# A minibinder interface on the RNase H domain of Rv2228c

The target was the RNase H type-1 domain of the bifunctional protein Rv2228c from Mycobacterium tuberculosis.

Target sequence: MKVVIEADGGSRGNPGPAGYGAVVWTADHSTVLAESKQAIGRATNNVAEYRGLIAGLDDAVKLGATEAAVLMDSKLVVEQMSGRWKVKHPDLLKLYVQAQALASQFRRINYEWVPRARNTYADRLANDAMDAAAQSAAA

Starting binder sequence: RPDLDPEERAAEGAALYALYLRITLETVREFAESLGLRFLPADAREILAVLDRQAREAAARGEPPTFTRPGFVVLRRILARYAREGRELRRRLQ

Co-folded model of the target and the binder:
Amino acid sequence: MKVVIEADGGSRGNPGPAGYGAVVWTADHSTVLAESKQAIGRATNNVAEYRGLIAGLDDAVKLGATEAAVLMDSKLVVEQMSGRWKVKHPDLLKLYVQAQALASQFRRINYEWVPRARNTYADRLANDAMDAAAQSAAA
Amino acid sequence: RPDLDPEERAAEGAALYALYLRITLETVREFAESLGLRFLPADAREILAVLDRQAREAAARGEPPTFTRPGFVVLRRILARYAREGRELRRRLQ
């Protein structure tokens, strides 16, 4: 089974209150098969982006997908996962190795950068997670 | 960091290398064990060798160690083998 994975993450401040969203679609990008969102406490944007990727990969593995196309609006994550850019920060290295381990369970996987305007579903999930955490903290 | 003297840069680089090695080895081990497999000493030695090479290449450019493409190639090959073996193990246990 081939799927499309969209993922996003962000924080309010960098670092600051952070969250991620991920969605798994059918191969034709028409039907949602799974989605995840979560507030992750205080983190950088890049940490949140990787946490979203990991959640999307994990969801796709649990669905039994064997091939995936990953779409993200983070050039850094796309290039690092593709092996084109180096990984400098230790916090990102751990998440990077975890993401590579999940990705290794696919027979075929690729990463594609997309502009934010073409990643709106995952962006909404990430914002929902951050907004829900902020409202609970204020209460 | 260009504001450090040579001895401070060497010490910071060695500490960063040790951290990169620990993170990579621990995370690969956790993955293998999550599949019911043992993390093999030969794989640990291969990871150590590639991280050492990357650190030496970075030092030759006056740079701190980073995780680069040689590490990506080795990591991907090792992880893919554990993933395949984990699937085979699950098949035999069903």

All structures and effects described here came from computation, and none was measured in an experiment.

## Helix 1 and the loop before helix 3

In round 1, the binder replacements I23F+T68Q were predicted to diminish binding relative to the starting design, which remained the incumbent. I23, in the binder's first helix, had rested against target P90, L93 and K94, whereas F23 reached only L93. Binder L19 and Y20 also lost touch with target P90, and several hydrogen bonds shifted. In the binder loop, Q68 grazed target K86 just as threonine had. The rigid aromatic ring may have fitted poorly where a compact, branched side chain had sat, although neither replacement was tested alone.

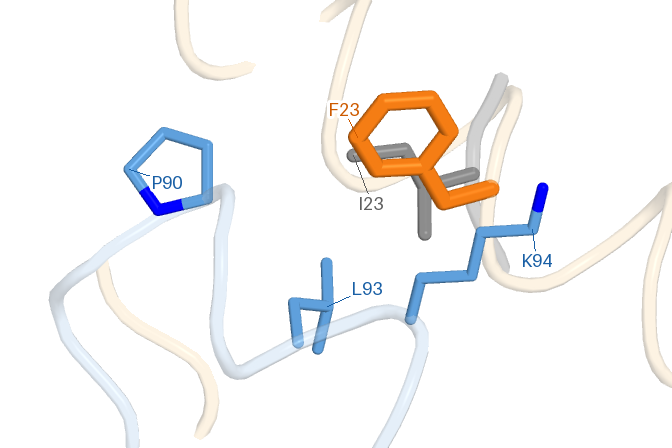
I23F beside target P90, L93 and K94, with the old side chain in gray, the new one in orange and the target residues in blue. The close-ups each come from a single predicted structure, whose polar contacts are dashed; some don't hold up in repeat predictions, and the text doesn't count them.

Round 2 tested T27V, which was probably inferior by the score and was not kept. Valine resembles threonine in shape but has a methyl group in place of the hydroxyl, and both residues lay against target V97 and Q98. Elsewhere, binder R76 gained a hydrogen bond to target Q100, while binder R87 approached the like charge of target R107. Nothing at the replaced position explained the apparent loss.

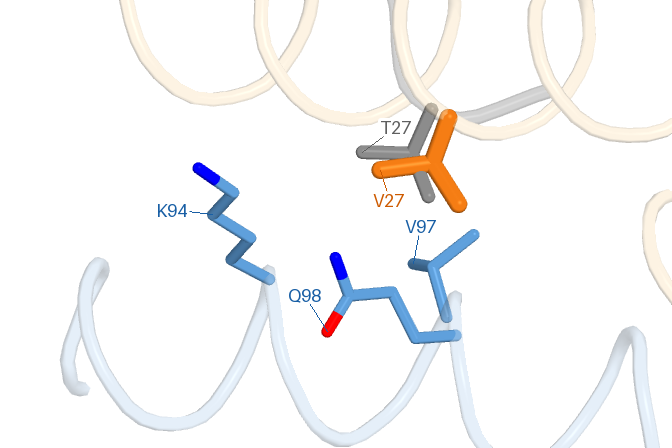
T27V with target K94, V97 and Q98.

T68K, in round 3, was predicted to be deleterious. The longer side chain turned the loop's glancing contact with target K86 into close packing, but it thereby put two lysines together. Binder R87 again neared target R107, and the backbone of binder L79 lost its hydrogen bond to target S104. Repulsion between positive charges plausibly outweighed the added contact, and T68 was retained.

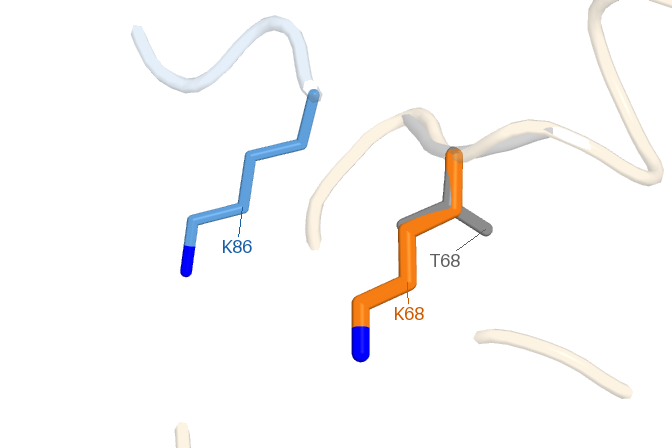
T68K next to target K86.

With Y20W in round 4, the design was slightly superior by the score and became the incumbent. Y20, in helix 1, had hydrogen-bonded to the backbone of target K88 and leaned on K88, P90 and L93. Tryptophan gave up that bond and the P90 contact, covering V87, K88 and L93 instead. Its broader ring may have compensated, though narrowly: binder I23 also parted from target P90, and binder R61 came close to the positive charge of target K86.

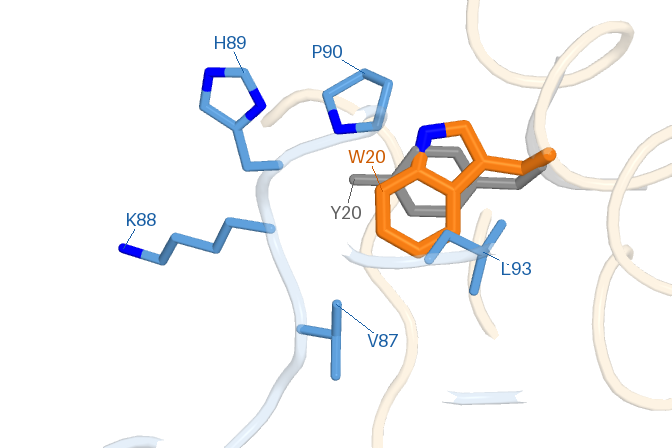
Y20W among target V87, K88, H89, P90 and L93.

Round 5 applied T27V to the new incumbent, and the variant was less likely to bind, by the model. Contact with target V97 and Q98 was once more preserved. Among the changes farther away, binder T68 drew back from target K86 and the bond from binder L79 to target S104 disappeared, while binder R69 gained one to the backbone of target S82. These scattered shifts offered no clear cause, but threonine had now fared better in two backgrounds, and it stayed.

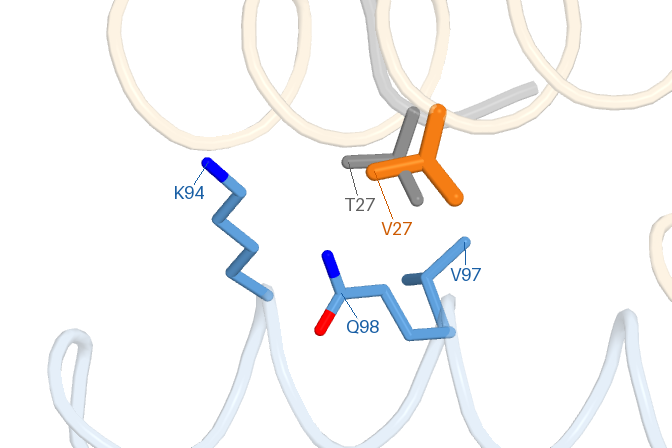
T27V facing target K94, V97 and Q98.

In round 6, L19E+T24V was predicted to boost binding, and both helix 1 replacements were carried forward. T24 had only brushed target L93 and V97, whereas V24 settled against L93. E19 made no consistent contact where leucine had touched target P90, but binder I23 recovered its own contact with that proline. A fully nonpolar side chain facing a leucine was a reasonable source of the gain, although the pairing left each replacement's share unknown. The contrast with position 27 suggested that the worth of exchanging threonine for valine depended on its surroundings.

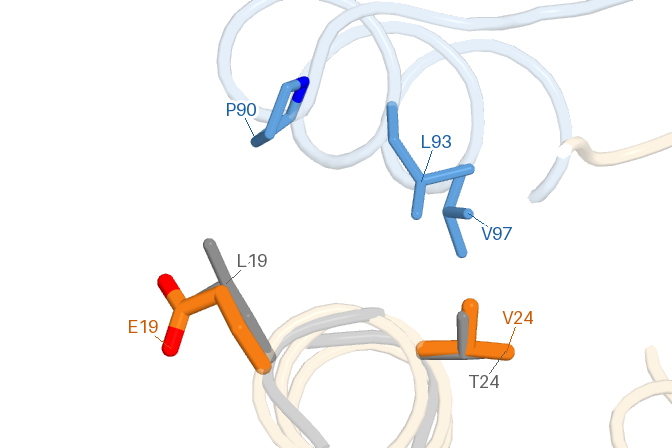
T24V and L19E with target P90, L93 and V97.

## Helix 3 and its neighbors

A80G, the replacement in round 7, was predicted to be neutral and was not adopted. Alanine and glycine both skirted target S104 from the binder's third helix, so removing the methyl group sacrificed little packing. Binder E19 met target P90 and binder R87 bonded to the backbone of target Q105, with no net benefit.

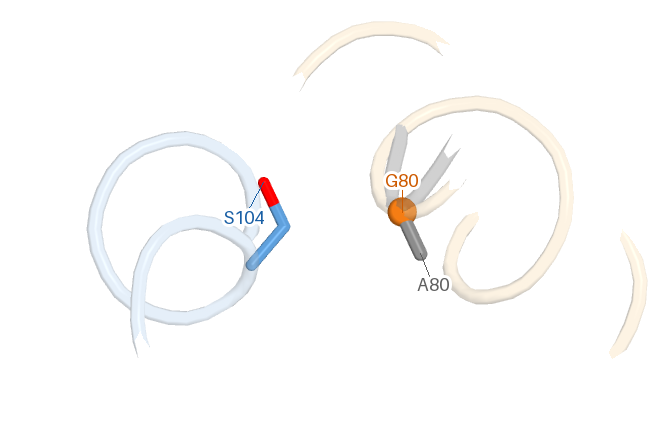
A80G near target S104.

Round 8 brought T66G+F72H, which scored about level with the incumbent and did not displace it. In the loop, glycine surrendered the contact that T66 had made with target K88 and only skimmed V87. In helix 3, F72 had lain across target S82, G83 and Q100. The smaller histidine kept G83 and, having ring nitrogens, could form a hydrogen bond with target Y96, which binder L75 now touched as well. The new polar contact may have roughly balanced the lost packing.

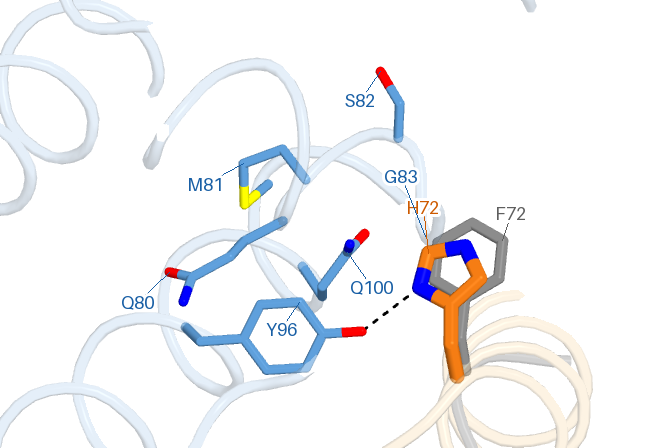
F72H surrounded by target Q80, M81, S82, G83, Y96 and Q100.

The combination T27V+G71P+F72H left predicted binding essentially unchanged in round 9, and the incumbent stood. H72 again traded contacts with target S82 and Q100 for the bond to Y96. V27 kept the same partners as threonine, and binder position 71 stayed clear of the target as either glycine or proline. Because T27V alone had been unfavorable, its companions might have offset a cost, but their effects could not be separated.

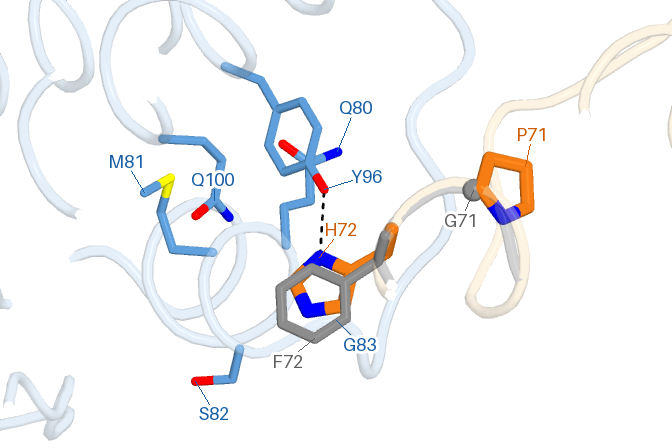
F72H and G71P with target S82, G83, Y96, Q100 and neighboring residues.

In round 10, P6D+F72H was neither superior nor inferior by the score and was set aside. Binder position 6, early in helix 1, made no lasting contact before or after. H72 bonded to target Y96, and binder L75 reached that tyrosine too. This arrangement had now recurred with three sets of companions without an advantage, a reminder that an added hydrogen bond need not improve an interface.

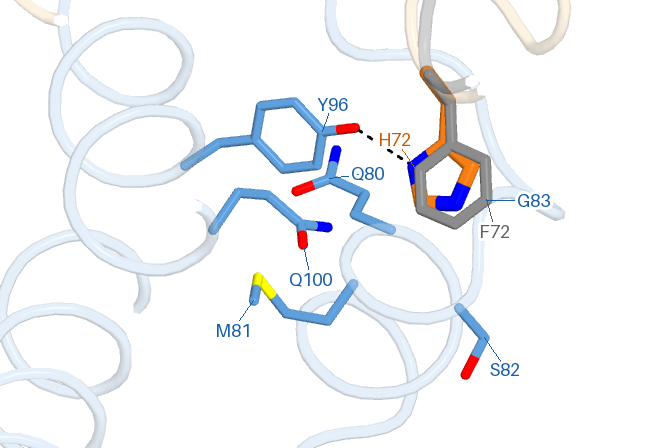
F72H beside target Y96 and Q100 and the stretch from Q80 to G83.

R87T, in round 11, was predicted to be neutral. Binder R87 had made only marginal contact with target Q105, and the shorter threonine made none, while the rest of the interface held still. This part of helix 3 appeared peripheral, and the arginine remained.

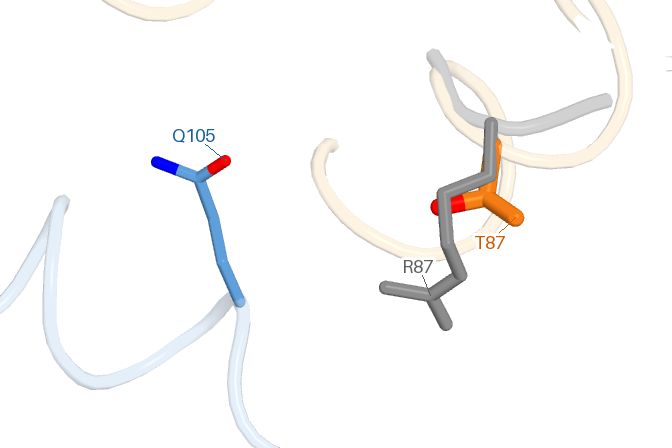
R87T near target Q105.

## The aromatic positions of helices 1 and 3

After W20N+F31Q in round 12, the design was about as likely to bind as the incumbent, by the model, and was not retained. Of the tryptophan's target partners, V87, K88 and L93, asparagine kept only L93. Q31 held on to target A101 but lost Q105. Two aromatic rings could therefore be removed together at little predicted cost. The separation of binder R61 from the like-charged target K86 may have compensated, or the lost contacts may have been worth little.

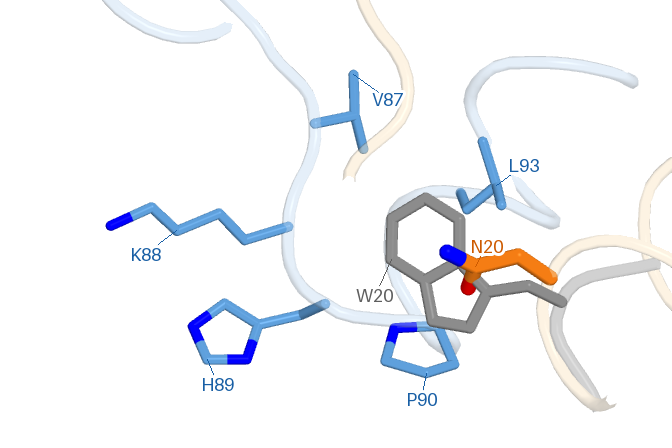
W20N with target V87, K88, H89, P90 and L93.

Round 13 combined W20M+P70E+F72H, which was predicted to be beneficial and became the incumbent. M20 touched only target L93, and binder position 70 had no stable contact as either residue. H72 bonded to target Y96 as before, but this time it stayed against S82 as well as G83. Binder E19 and L75 picked up target P90 and Y96, respectively, while the backbone bond from binder L79 to target S104 was lost.

Glutamate near the start of a helix can interact favorably with the helix dipole, and removing a proline frees the backbone, so E70 may have helped the histidine to seat. This was only an inference, since neither P70E nor W20M was examined alone, and the gain belonged to the three together.

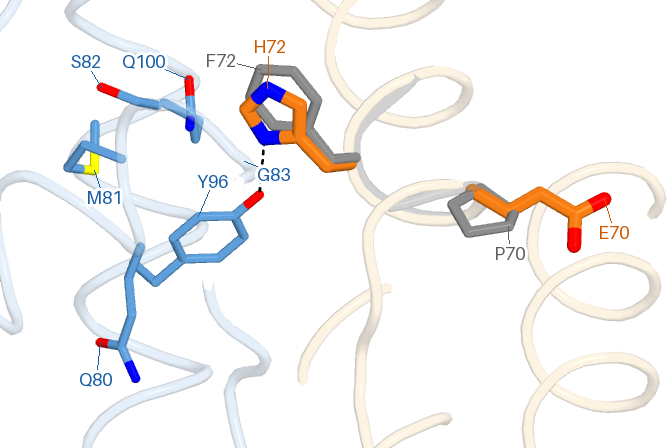
F72H and P70E with target Q80, M81, S82, G83, Y96 and Q100.

M20Y+T27I+A55N made no appreciable difference to the score in round 14, so the incumbent was kept. Tyrosine restored the hydrogen bond to the backbone of target K88 and the packing against K88 and P90. I27 reached target K94 in addition to V97 and Q98, while binder position 55, in helix 2, remained off the interface. Although binder V24 slipped from target L93, the contacts did not fully explain why these additions brought nothing.

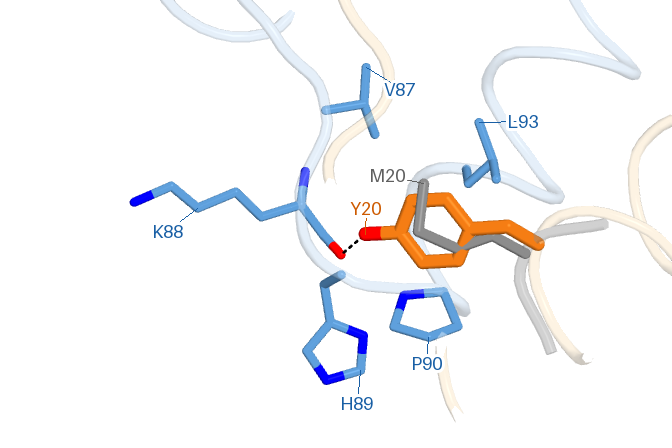
M20Y among target V87, K88, H89, P90 and L93.

## The binder loop and the surface around target V97 and Q100

In round 15, T27V+R69A was predicted to be neutral and was not carried forward. V27 covered target V97 and Q98 as threonine had. Binder R69 had lain only loosely along target S82, G83 and R84, so shortening it to alanine removed little. Nearby, binder H72 left target S82, pressed against Y96 and gained a hydrogen bond to the backbone of W85. The arginine seemed dispensable in this setting.

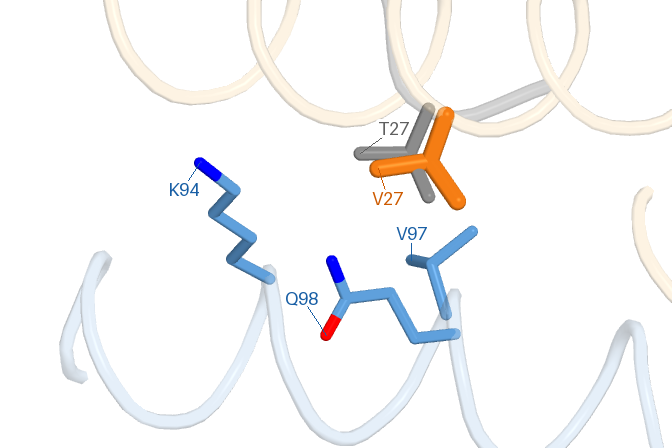
T27V alongside target K94, V97 and Q98.

Round 16, with T27V+T66A+R76K, gave a design on a par with the incumbent by the score, and none of the three was kept. Contacts at binder position 27 were unaltered. A66 retained target K86 but lost K88, and K76 only grazed target Q100, on which the arginine had rested. The tolerance of both losses suggested that these were secondary contacts.

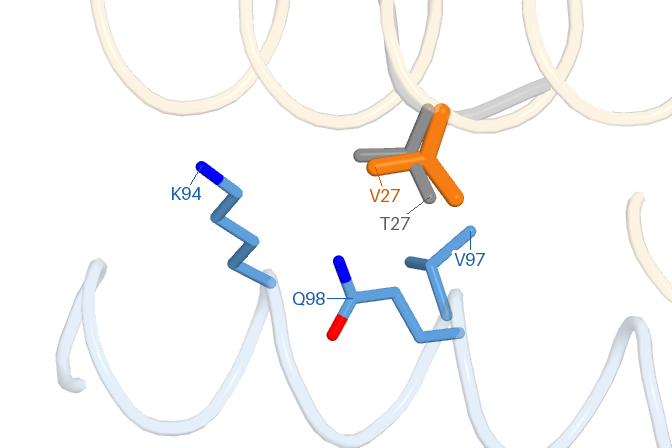
T27V opposite target K94, V97 and Q98.

P64E was predicted neither to boost nor to diminish binding in round 17, and the proline stayed. An acidic residue in the binder loop could in principle complement the lysines of the target loop, but E64, like P64, made no persistent contact. The backbone bond from binder L79 to target S104 returned without evident benefit.

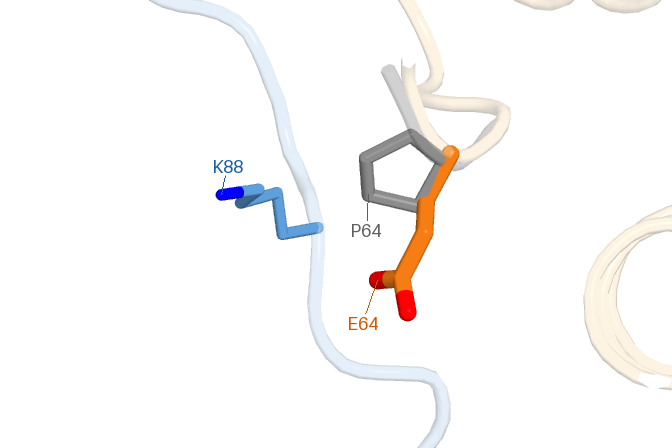
P64E with target K88.

In round 18, L79Y was about equal to the incumbent by the score and was not adopted. Leucine, in helix 3, had contacted target Q100 and A101. Tyrosine kept both, extended to V97 and S104, and hydrogen-bonded to the V97 backbone, while binder R76 bonded to target Q100. The cost of stripping water from these polar groups may have cancelled what the new contacts offered.

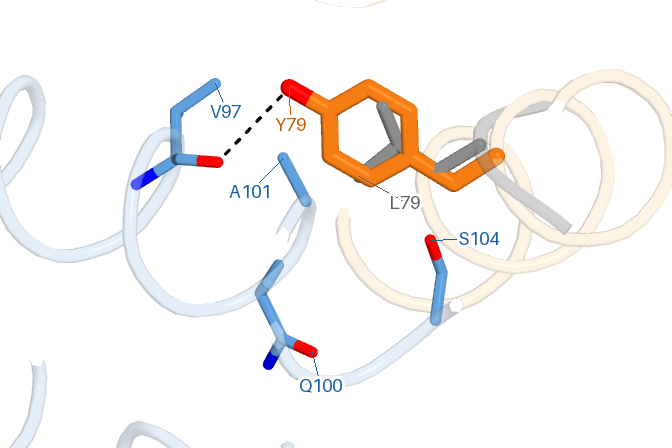
L79Y against target V97, Q100, A101 and S104.

## The interface as a whole

The best design was the incumbent from round 13, which differed from the start by L19E+Y20M+T24V+P70E+F72H. It was far superior to the starting design by the score, and its interface was predicted with confidence.

Final binder sequence: RPDLDPEERAAEGAALYAEMLRIVLETVREFAESLGLRFLPADAREILAVLDRQAREAAARGEPPTFTREGHVVLRRILARYAREGRELRRRLQ

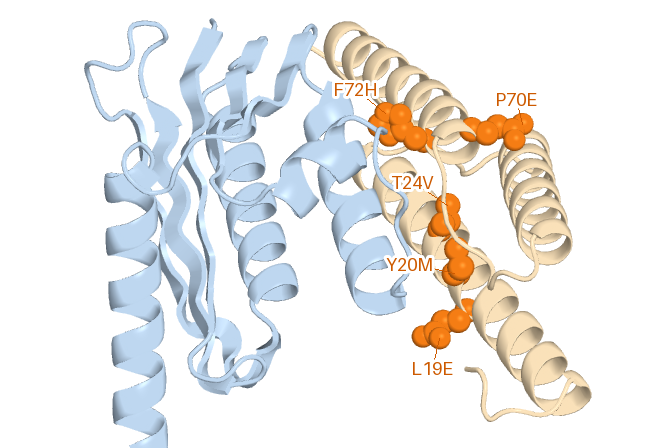
The final complex, with the target in pale blue, the binder in pale orange and the side chains that differ from the start as orange spheres.

The predictions favored a binder that laid mostly nonpolar side chains along the target helix from P90 to Q105. From helix 1, binder L16, I23 and V24 covered the patch formed by target P90, L93 and K94, with compact, branched residues at 23 and 24. Binder T27 was preferred to valine over target V97 and Q98 when the two were compared directly. From helix 3, binder L75, L79 and A83 continued the packing from target Y96 to Q105. Binder position 20 accepted varied side chains, all of which reached target L93.

At the target loop, binder F67 paired its backbone with V87 while resting on L93 and Y96, although its importance was never tested by replacement. Histidine at binder position 72, bonded to target Y96, was favored in the company of M20 and E70 and brought no net gain in other combinations.

The predictions argued against a lysine at binder position 68, facing target K86, and less directly against a bulky ring at 23. They were largely indifferent to the single replacements at peripheral binder positions 64, 80 and 87, and to a larger side chain at 79. Overall, they favored a close fit around target L93 and Y96 over simply adding bulk or hydrogen bonds.